Scientist: The target is a bacterial RidA family protein.

Target sequence: MEKQSVKAVSTKEAPAAIGPYSQGVVAGDFLFISGQLALDPKSGEFIDGDITAMTRQVIRNVKAIAQSAGGDLDKVVKTTLYLADMGDFGAVNEVYAQYFKGVLPARAVVQAAALPKGGRIEMEAIVKLT

Starting binder sequence: MSEEELEKKAKELSERIKELGVKVNYDVVKTMRNGKTMYEAAVTYKPKGGPVKAVQVEAPTKKEALEKLVKMIEEILKKMEEKAKAKQ

Computed backbone of the complex, before any changes:
Amino acid sequence: MEKQSVKAVSTKEAPAAIGPYSQGVVAGDFLFISGQLALDPKSGEFIDGDITAMTRQVIRNVKAIAQSAGGDLDKVVKTTLYLADMGDFGAVNEVYAQYFKGVLPARAVVQAAALPKGGRIEMEAIVKLT
Amino acid sequence: MSEEELEKKAKELSERIKELGVKVNYDVVKTMRNGKTMYEAAVTYKPKGGPVKAVQVEAPTKKEALEKLVKMIEEILKKMEEKAKAKQ
């Protein structure tokens, strides 16, 4: 039996990895998606908008990485949400519910002391590809 | 209507909603479904006295997604105008 090595995933449809990490890594049947900030995939800058627009962009970035590996949001099995302010959770959750349906991913939501680049929301995800 | 005309209409409608005190965030972006290019139209807003609401739809072309976007924003405006009249 031949085990697959780990494989980095990269797509121009999500913000570039500008540091010592991959957008995602496939290991076995799973894709591990790096925490996504509300960055425009093309410019690499934070989008202009409120927390709901930021949440949409974060989820779209996760979706793009999942799709680049042959998955989609419906194959996400775990999400972790990091919020700068837990007071945003209601609005974040409303947007989240539009994107995650069917068998809902396992989820954690935590308030962080700080997020990279001064972000307000970050999401990491695990996808079951097969 | 052209894509440009639809984009202008969406902006016009959102400004009318903003005049009623509600900000509407919206966009149309390219996405994929089953390996095919799709377009997602998304709208979020917070009605006065209510929770945040979010709606999204997909369409196979950008023009169709923009048509759906305009329709969603028109429906939001109509609801807010009806609610404003009922309170008079």

All structures and outcomes here are predicted by computation, not measured.

What does Val24Ile do in the binder's first strand?

Colleague: The starting binder cannot be placed reliably on the target, so Val24 has no contacts to describe. The variant ranks far higher and becomes the working design. Ile24 makes no lasting contact with the target, so contacts don't explain the gain. The larger side chain may help the binder's own fold.

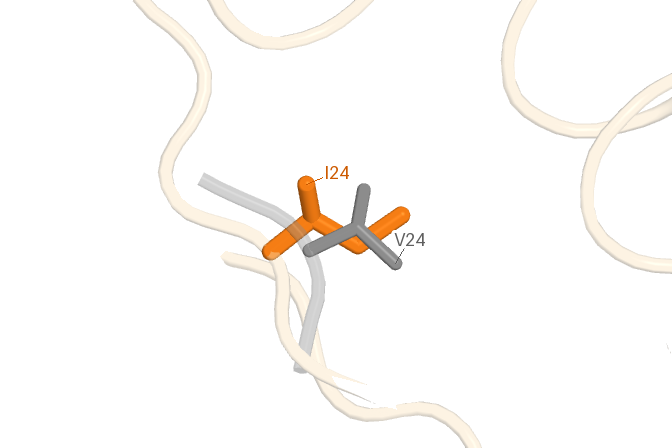
Val24Ile is shown with the old side chain gray and the new one orange; target residues, blue in close-ups, are too distant to appear. The close-ups each come from a single predicted structure, whose polar contacts are dashed; the discussion ignores those that don't recur across predictions.

Scientist: What about Asn25Gln, next door?

Colleague: The binder's Asn25 hydrogen-bonds to target Asp50, Thr52 and Arg56. The mutation is inferior by the score, so asparagine stays. Gln25 only grazes those residues and target Gly49 and Ala53, although binder Gln56 gains a hydrogen bond to the backbone of target Gln98. The extra methylene probably carries the amide out of position.

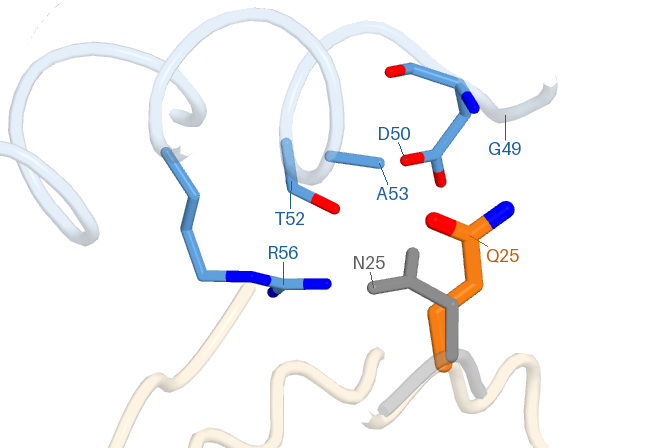
Asn25Gln is shown with target Gly49, Asp50, Thr52, Ala53 and Arg56.

Scientist: How does Thr44Trp/Val52Tyr fare?

Colleague: Thr44, in the binder's second strand, hydrogen-bonds to target Thr52 and Arg56 and rests against Thr52. Val52, in a binder loop, lies against target Ala91 and Glu94. The pair ranks far lower and is dropped. No dependable binding arrangement emerges. The aromatic rings may be too bulky here, but their effects cannot be separated.

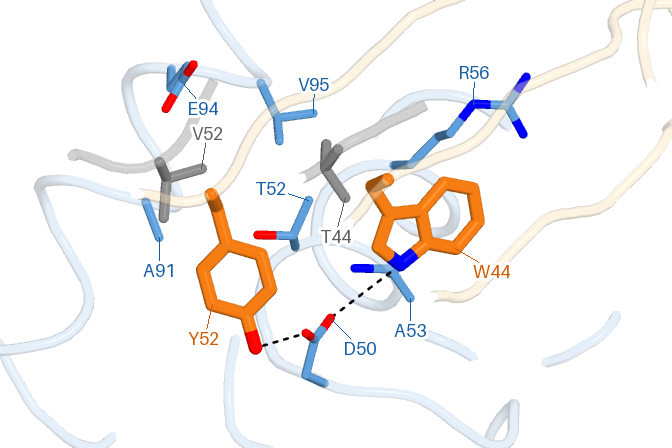
Thr44Trp/Val52Tyr is shown with target residues including Thr52, Arg56, Ala91 and Glu94.

Scientist: And Glu58Arg, in the third strand?

Colleague: The binder's Glu58 forms a salt bridge with target Lys63. The calculation strongly disfavors the mutation, and glutamate is kept. The variant has no well-defined position on the target, plausibly because reversing the charge turns attraction to the lysine into repulsion.

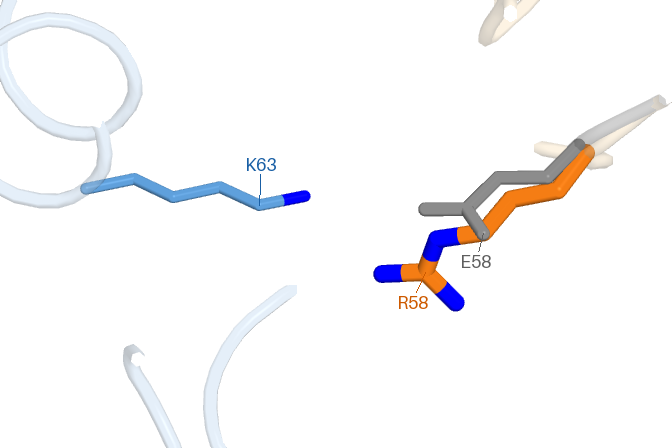
Glu58Arg is laid onto the earlier design's pose beside target Lys63.

Scientist: What happens in the round with Asp27Leu/Ala54Leu?

Colleague: Binder Asp27 forms salt bridges with target Arg56 and Arg60. Binder Ala54 nestles against target Glu94, Val95 and Gln98, with a backbone hydrogen bond to Gln98. This variant is far inferior by the score and is set aside. Its placement becomes uncertain. Leucine cannot pair with the arginines and may crowd position 54, and either could be responsible.

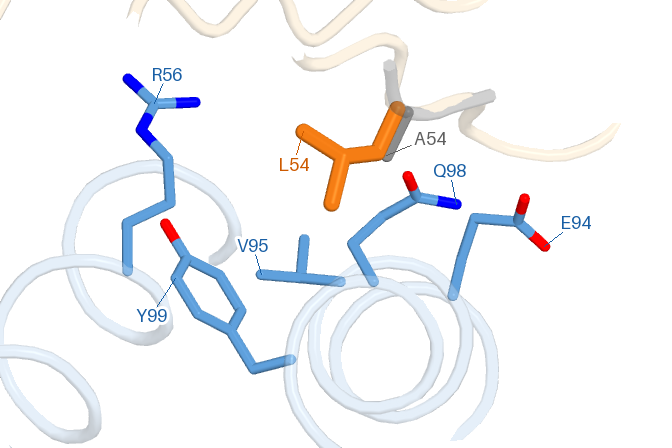
Ala54Leu is laid onto the earlier design's pose with target Arg56, Glu94, Val95, Gln98 and Tyr99.

Scientist: How about Thr44Leu/Lys53Asn?

Colleague: Binder Thr44 has its hydrogen bonds to target Thr52 and Arg56, while binder Lys53 only brushes target Glu94. The combination ranks much lower and is not kept. No reliable complex is predicted. Losing the threonine hydroxyl is a likely cause, consistent with the tryptophan round, though neither round isolates position 44.

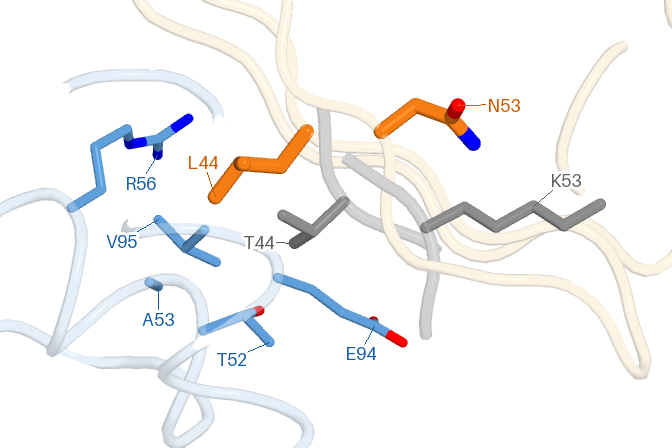
Thr44Leu/Lys53Asn is shown with target Thr52, Ala53, Arg56, Glu94 and Val95.

Scientist: What does Asn25Asp give?

Colleague: It replaces the binder amide that bonds to target Asp50, Thr52 and Arg56 with a carboxylate of similar size. This is expected to reduce affinity greatly, so the working design stands. The binder no longer settles convincingly on the target. Despite the nearby arginine, repulsion from target Asp50 may make a negative charge unsuitable here.

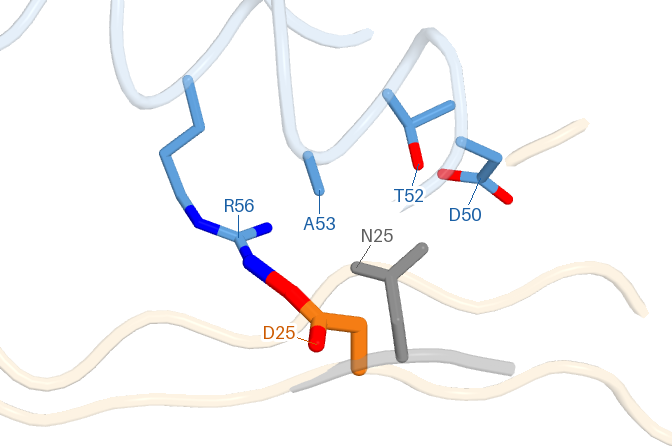
Asn25Asp is shown with target Asp50, Thr52, Ala53 and Arg56.

Scientist: And Met32Ala, farther along that strand?

Colleague: Binder Met32 leans against target Gln67 and makes a backbone hydrogen bond to it. The ranking is about the same, and methionine stays. Ala32 keeps the bond without the packing, and binder Gln56 gains a hydrogen bond to the backbone of target Gln98. The methionine side chain seems to add little.

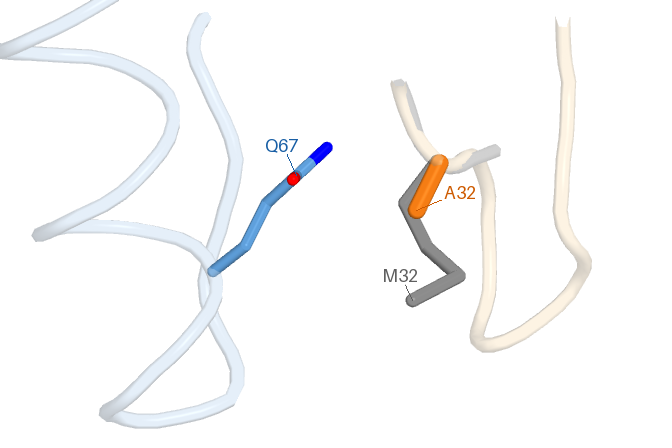
Met32Ala is shown beside target Gln67.

Scientist: What comes of Asn25Ser/Arg33Lys?

Colleague: Binder Asn25 bonds to target Asp50, Thr52 and Arg56, whereas binder Arg33 has no persistent partner on the target. The pair is favored by the calculation and becomes the working design. Ser25 hydrogen-bonds to target Arg56, and Lys33 lightly touches target Gln67. Binder Met32 loses its packing against target Gln67, as does binder Ala54 against target Val95. A small, neutral side chain may suit position 25 better than glutamine or aspartate, but the contacts don't readily explain the gain, and neither mutation can be credited alone.

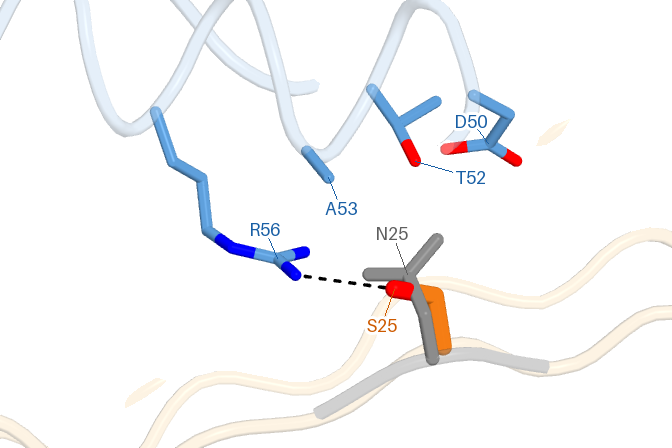
Asn25Ser is shown with target Asp50, Thr52, Ala53 and Arg56.

Scientist: How does Gln56Ser compare, in the binder's third strand?

Colleague: Gln56 lies against target Gln98 and Tyr99 and hydrogen-bonds to the tyrosine. Serine ranks far lower and is dropped. It merely skims target Gln98. Binder Ala42 also loses its packing against target Arg56, although binder Ala54 regains target Val95. Serine is probably too short to cover this patch.

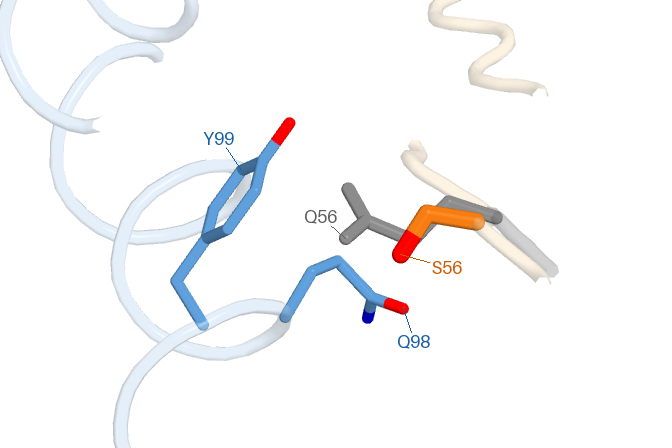
Gln56Ser is shown with target Gln98 and Tyr99.

Scientist: And Gln56Ile?

Colleague: The starting point is the same glutamine, touching target Gln98 and bonded to Tyr99. Isoleucine is superior by the score and joins the working design. It sits against both residues without the hydrogen bond, while binder Ala54 shifts its packing from target Gln98 to Val95. Taken with serine, this suggests that enough bulk to cover the tyrosine matters more than bonding to it.

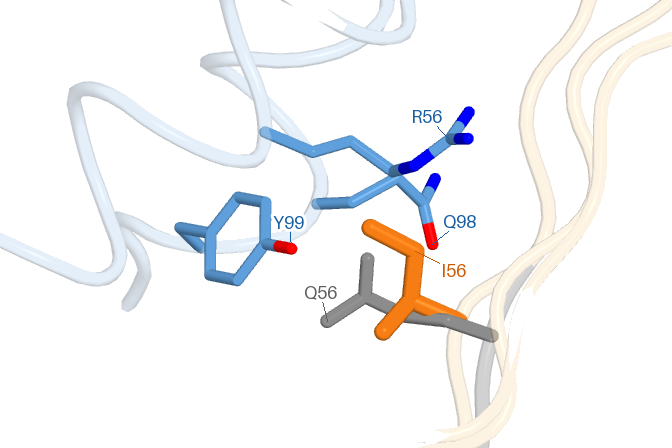
Gln56Ile is shown with target Arg56, Gln98 and Tyr99.

Scientist: What about Tyr26Phe/Asp27Gly?

Colleague: Binder Tyr26 has only glancing contact with target Arg56, while binder Asp27 pairs with target Arg56 and Arg60. The variant is heavily disfavored and is not carried forward. Neither new residue keeps a stable target contact. Binder Ser25 loses its bond to target Arg56, though binder Ile56 now touches that arginine. The lost salt bridges are the likeliest cause, and glycine may loosen the strand, but Phe26 could contribute too.

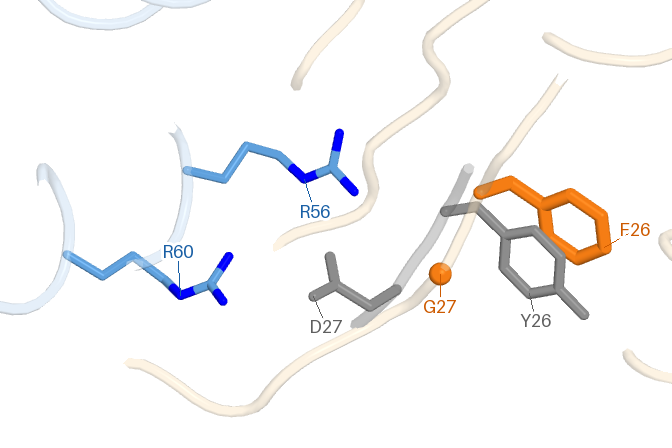
Tyr26Phe/Asp27Gly is shown with target Arg56 and Arg60.

Scientist: What does Glu40Met do in the second strand?

Colleague: Binder Glu40 makes a salt bridge with target Arg60, and both hydrogen-bonds to and rests against target Tyr99. Methionine is expected to reduce affinity sharply, so glutamate stays. The prediction finds no trustworthy placement. Methionine has comparable reach, which suggests that the carboxylate's polar interactions are what count.

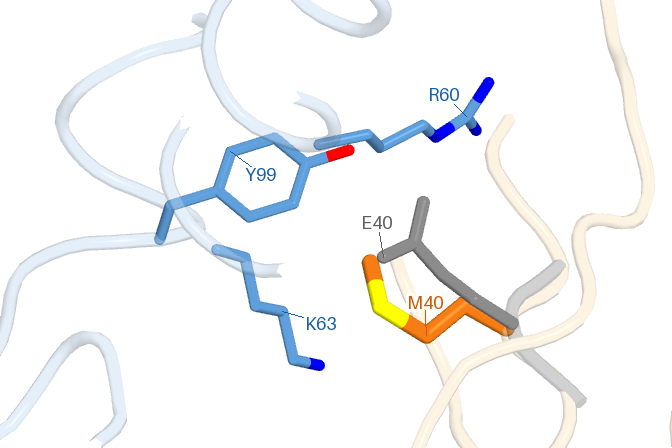
Glu40Met is laid onto the earlier design's pose with target Arg60, Lys63 and Tyr99.

Scientist: How does the round with Asp27Glu go?

Colleague: It lengthens the binder acid that bridges target Arg56 and Arg60. The result is far inferior by the score, and aspartate is retained. Glu27 keeps both salt bridges and presses against Arg56. Binder Ile56 gains packing with target Arg56 and a backbone hydrogen bond to target Gln98, but binder Ser25 loses its bond to that arginine. The longer acid may disturb the arginine's position, though the contacts only partly explain so large a drop.

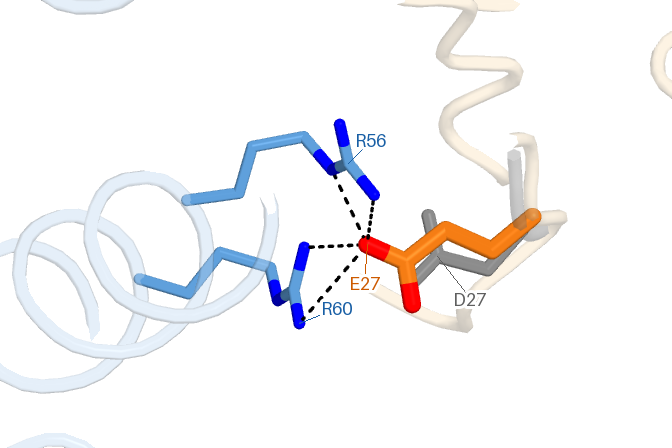
Asp27Glu is shown with target Arg56 and Arg60.

Scientist: And Lys87Leu, in the binder's second helix?

Colleague: Lys87 has no sustained contact with the target. The variant ranks about level, and the working design is unchanged. Leu87 makes no such contact either, which probably explains the result, although binder Val52 loses its packing against target Glu94.

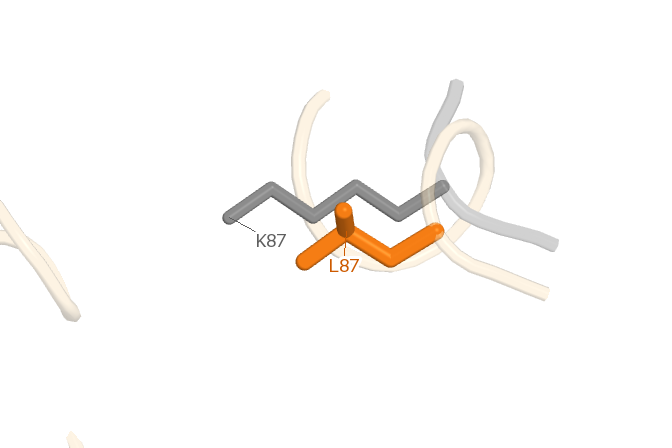
Lys87Leu is shown with no target residue near enough to draw.

Scientist: What happens with Lys53Thr?

Colleague: Binder Lys53 just brushes target Glu94. The calculation has no real preference, so lysine stays. Thr53 has no regular contact with the target, suggesting that the lysine's light touch contributes little. That also points toward Thr44Leu as the cause of the earlier Thr44Leu/Lys53Asn result, without proving it.

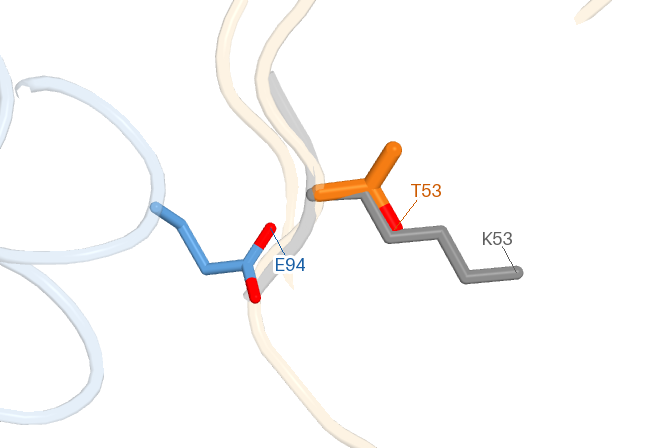
Lys53Thr is shown beside target Glu94.

Scientist: How about Met32Lys?

Colleague: In the working design, Met32 holds target Gln67 only through a backbone hydrogen bond. Lysine is roughly equal by the score and is not adopted. Lys32 makes the same bond. As with alanine, a contact made by the backbone seems to tolerate a different side chain.

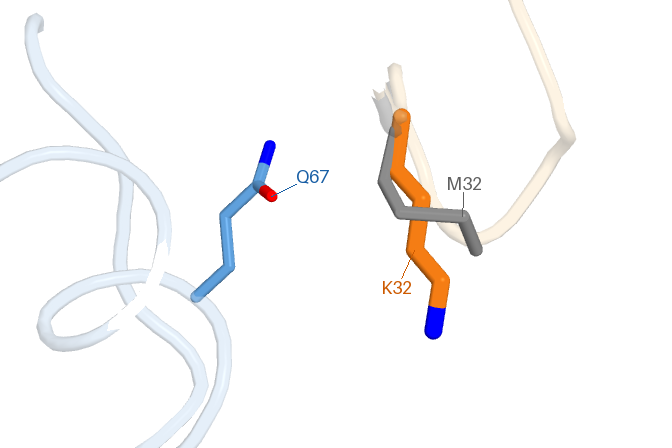
Met32Lys is shown beside target Gln67.

Scientist: And Ala54Asn?

Colleague: Binder Ala54 sits against target Val95 and makes a backbone hydrogen bond to target Gln98. Asparagine ranks far lower, so alanine stays. Asn54 touches both residues, but the backbone bond is gone. A larger side chain may hold the strand away from the target helix, which would also fit the variant containing Ala54Leu.

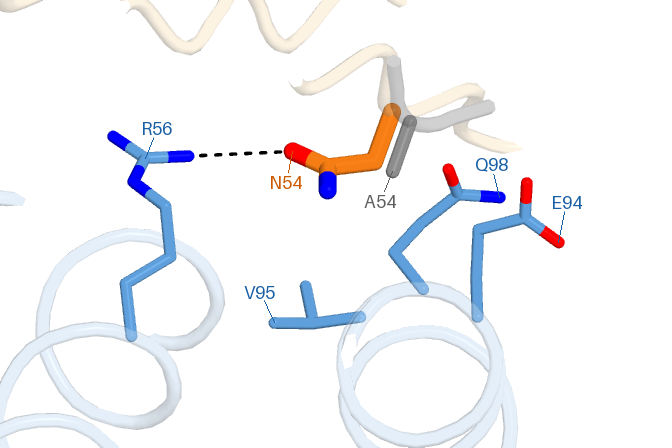
Ala54Asn is shown with target Arg56, Glu94, Val95 and Gln98.

Scientist: Which design ranks highest overall?

Colleague: The one carrying Val24Ile/Asn25Ser/Arg33Lys/Gln56Ile. It ranks far above the start, and its interface is predicted with confidence.

Final binder sequence: MSEEELEKKAKELSERIKELGVKISYDVVKTMKNGKTMYEAAVTYKPKGGPVKAVIVEAPTKKEALEKLVKMIEEILKKMEEKAKAKQ

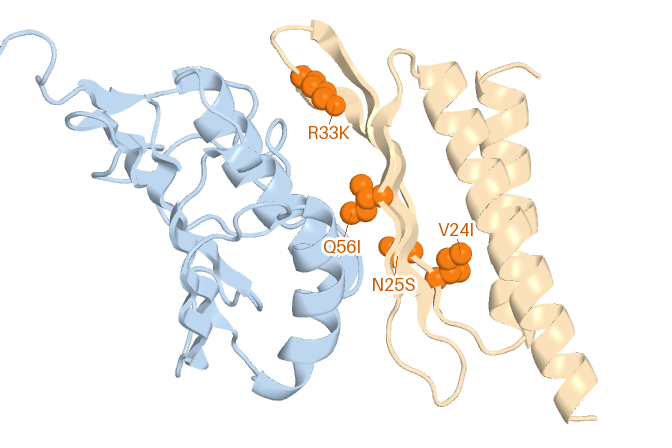
The whole final complex is shown with the target pale blue, the binder pale orange and the side chains that differ from the start as orange spheres.

Scientist: What does this target want from a binder?

Colleague: The predictions favor a sheet laid across the target's helices, with acids facing its basic residues. Binder Asp27 pairs with target Arg56 and Arg60, binder Glu40 with target Arg60 and Tyr99, and binder Glu58 with target Lys63. Length appears to matter as well as charge, since position 27 strongly prefers aspartate to glutamate.

Small hydroxyl side chains supply the surrounding hydrogen bonds: binder Ser25 to target Arg56, binder Thr44 to target Thr52 and Arg56, and binder Thr31 to target Lys63. Binder position 32 reaches target Gln67 through its backbone and accepts methionine, alanine or lysine.

Nonpolar residues complete the fit. Binder Val29 and Ala42 lie against target Arg60 and Arg56 respectively, and binder Val52 against target Ala91 and Glu94. The calculation favors a small alanine at binder position 54, beside target Val95, and a bulkier isoleucine at binder position 56, over target Gln98 and Tyr99. It also strongly favors binder Ile24, despite its lack of a steady contact.

The predictions argue against removing or reversing the interface acids, putting aspartate or glutamine at binder position 25, enlarging position 54 or shrinking position 56 to serine. Large hydrophobic residues at position 44 also look unfavorable, though that evidence comes only from paired mutations.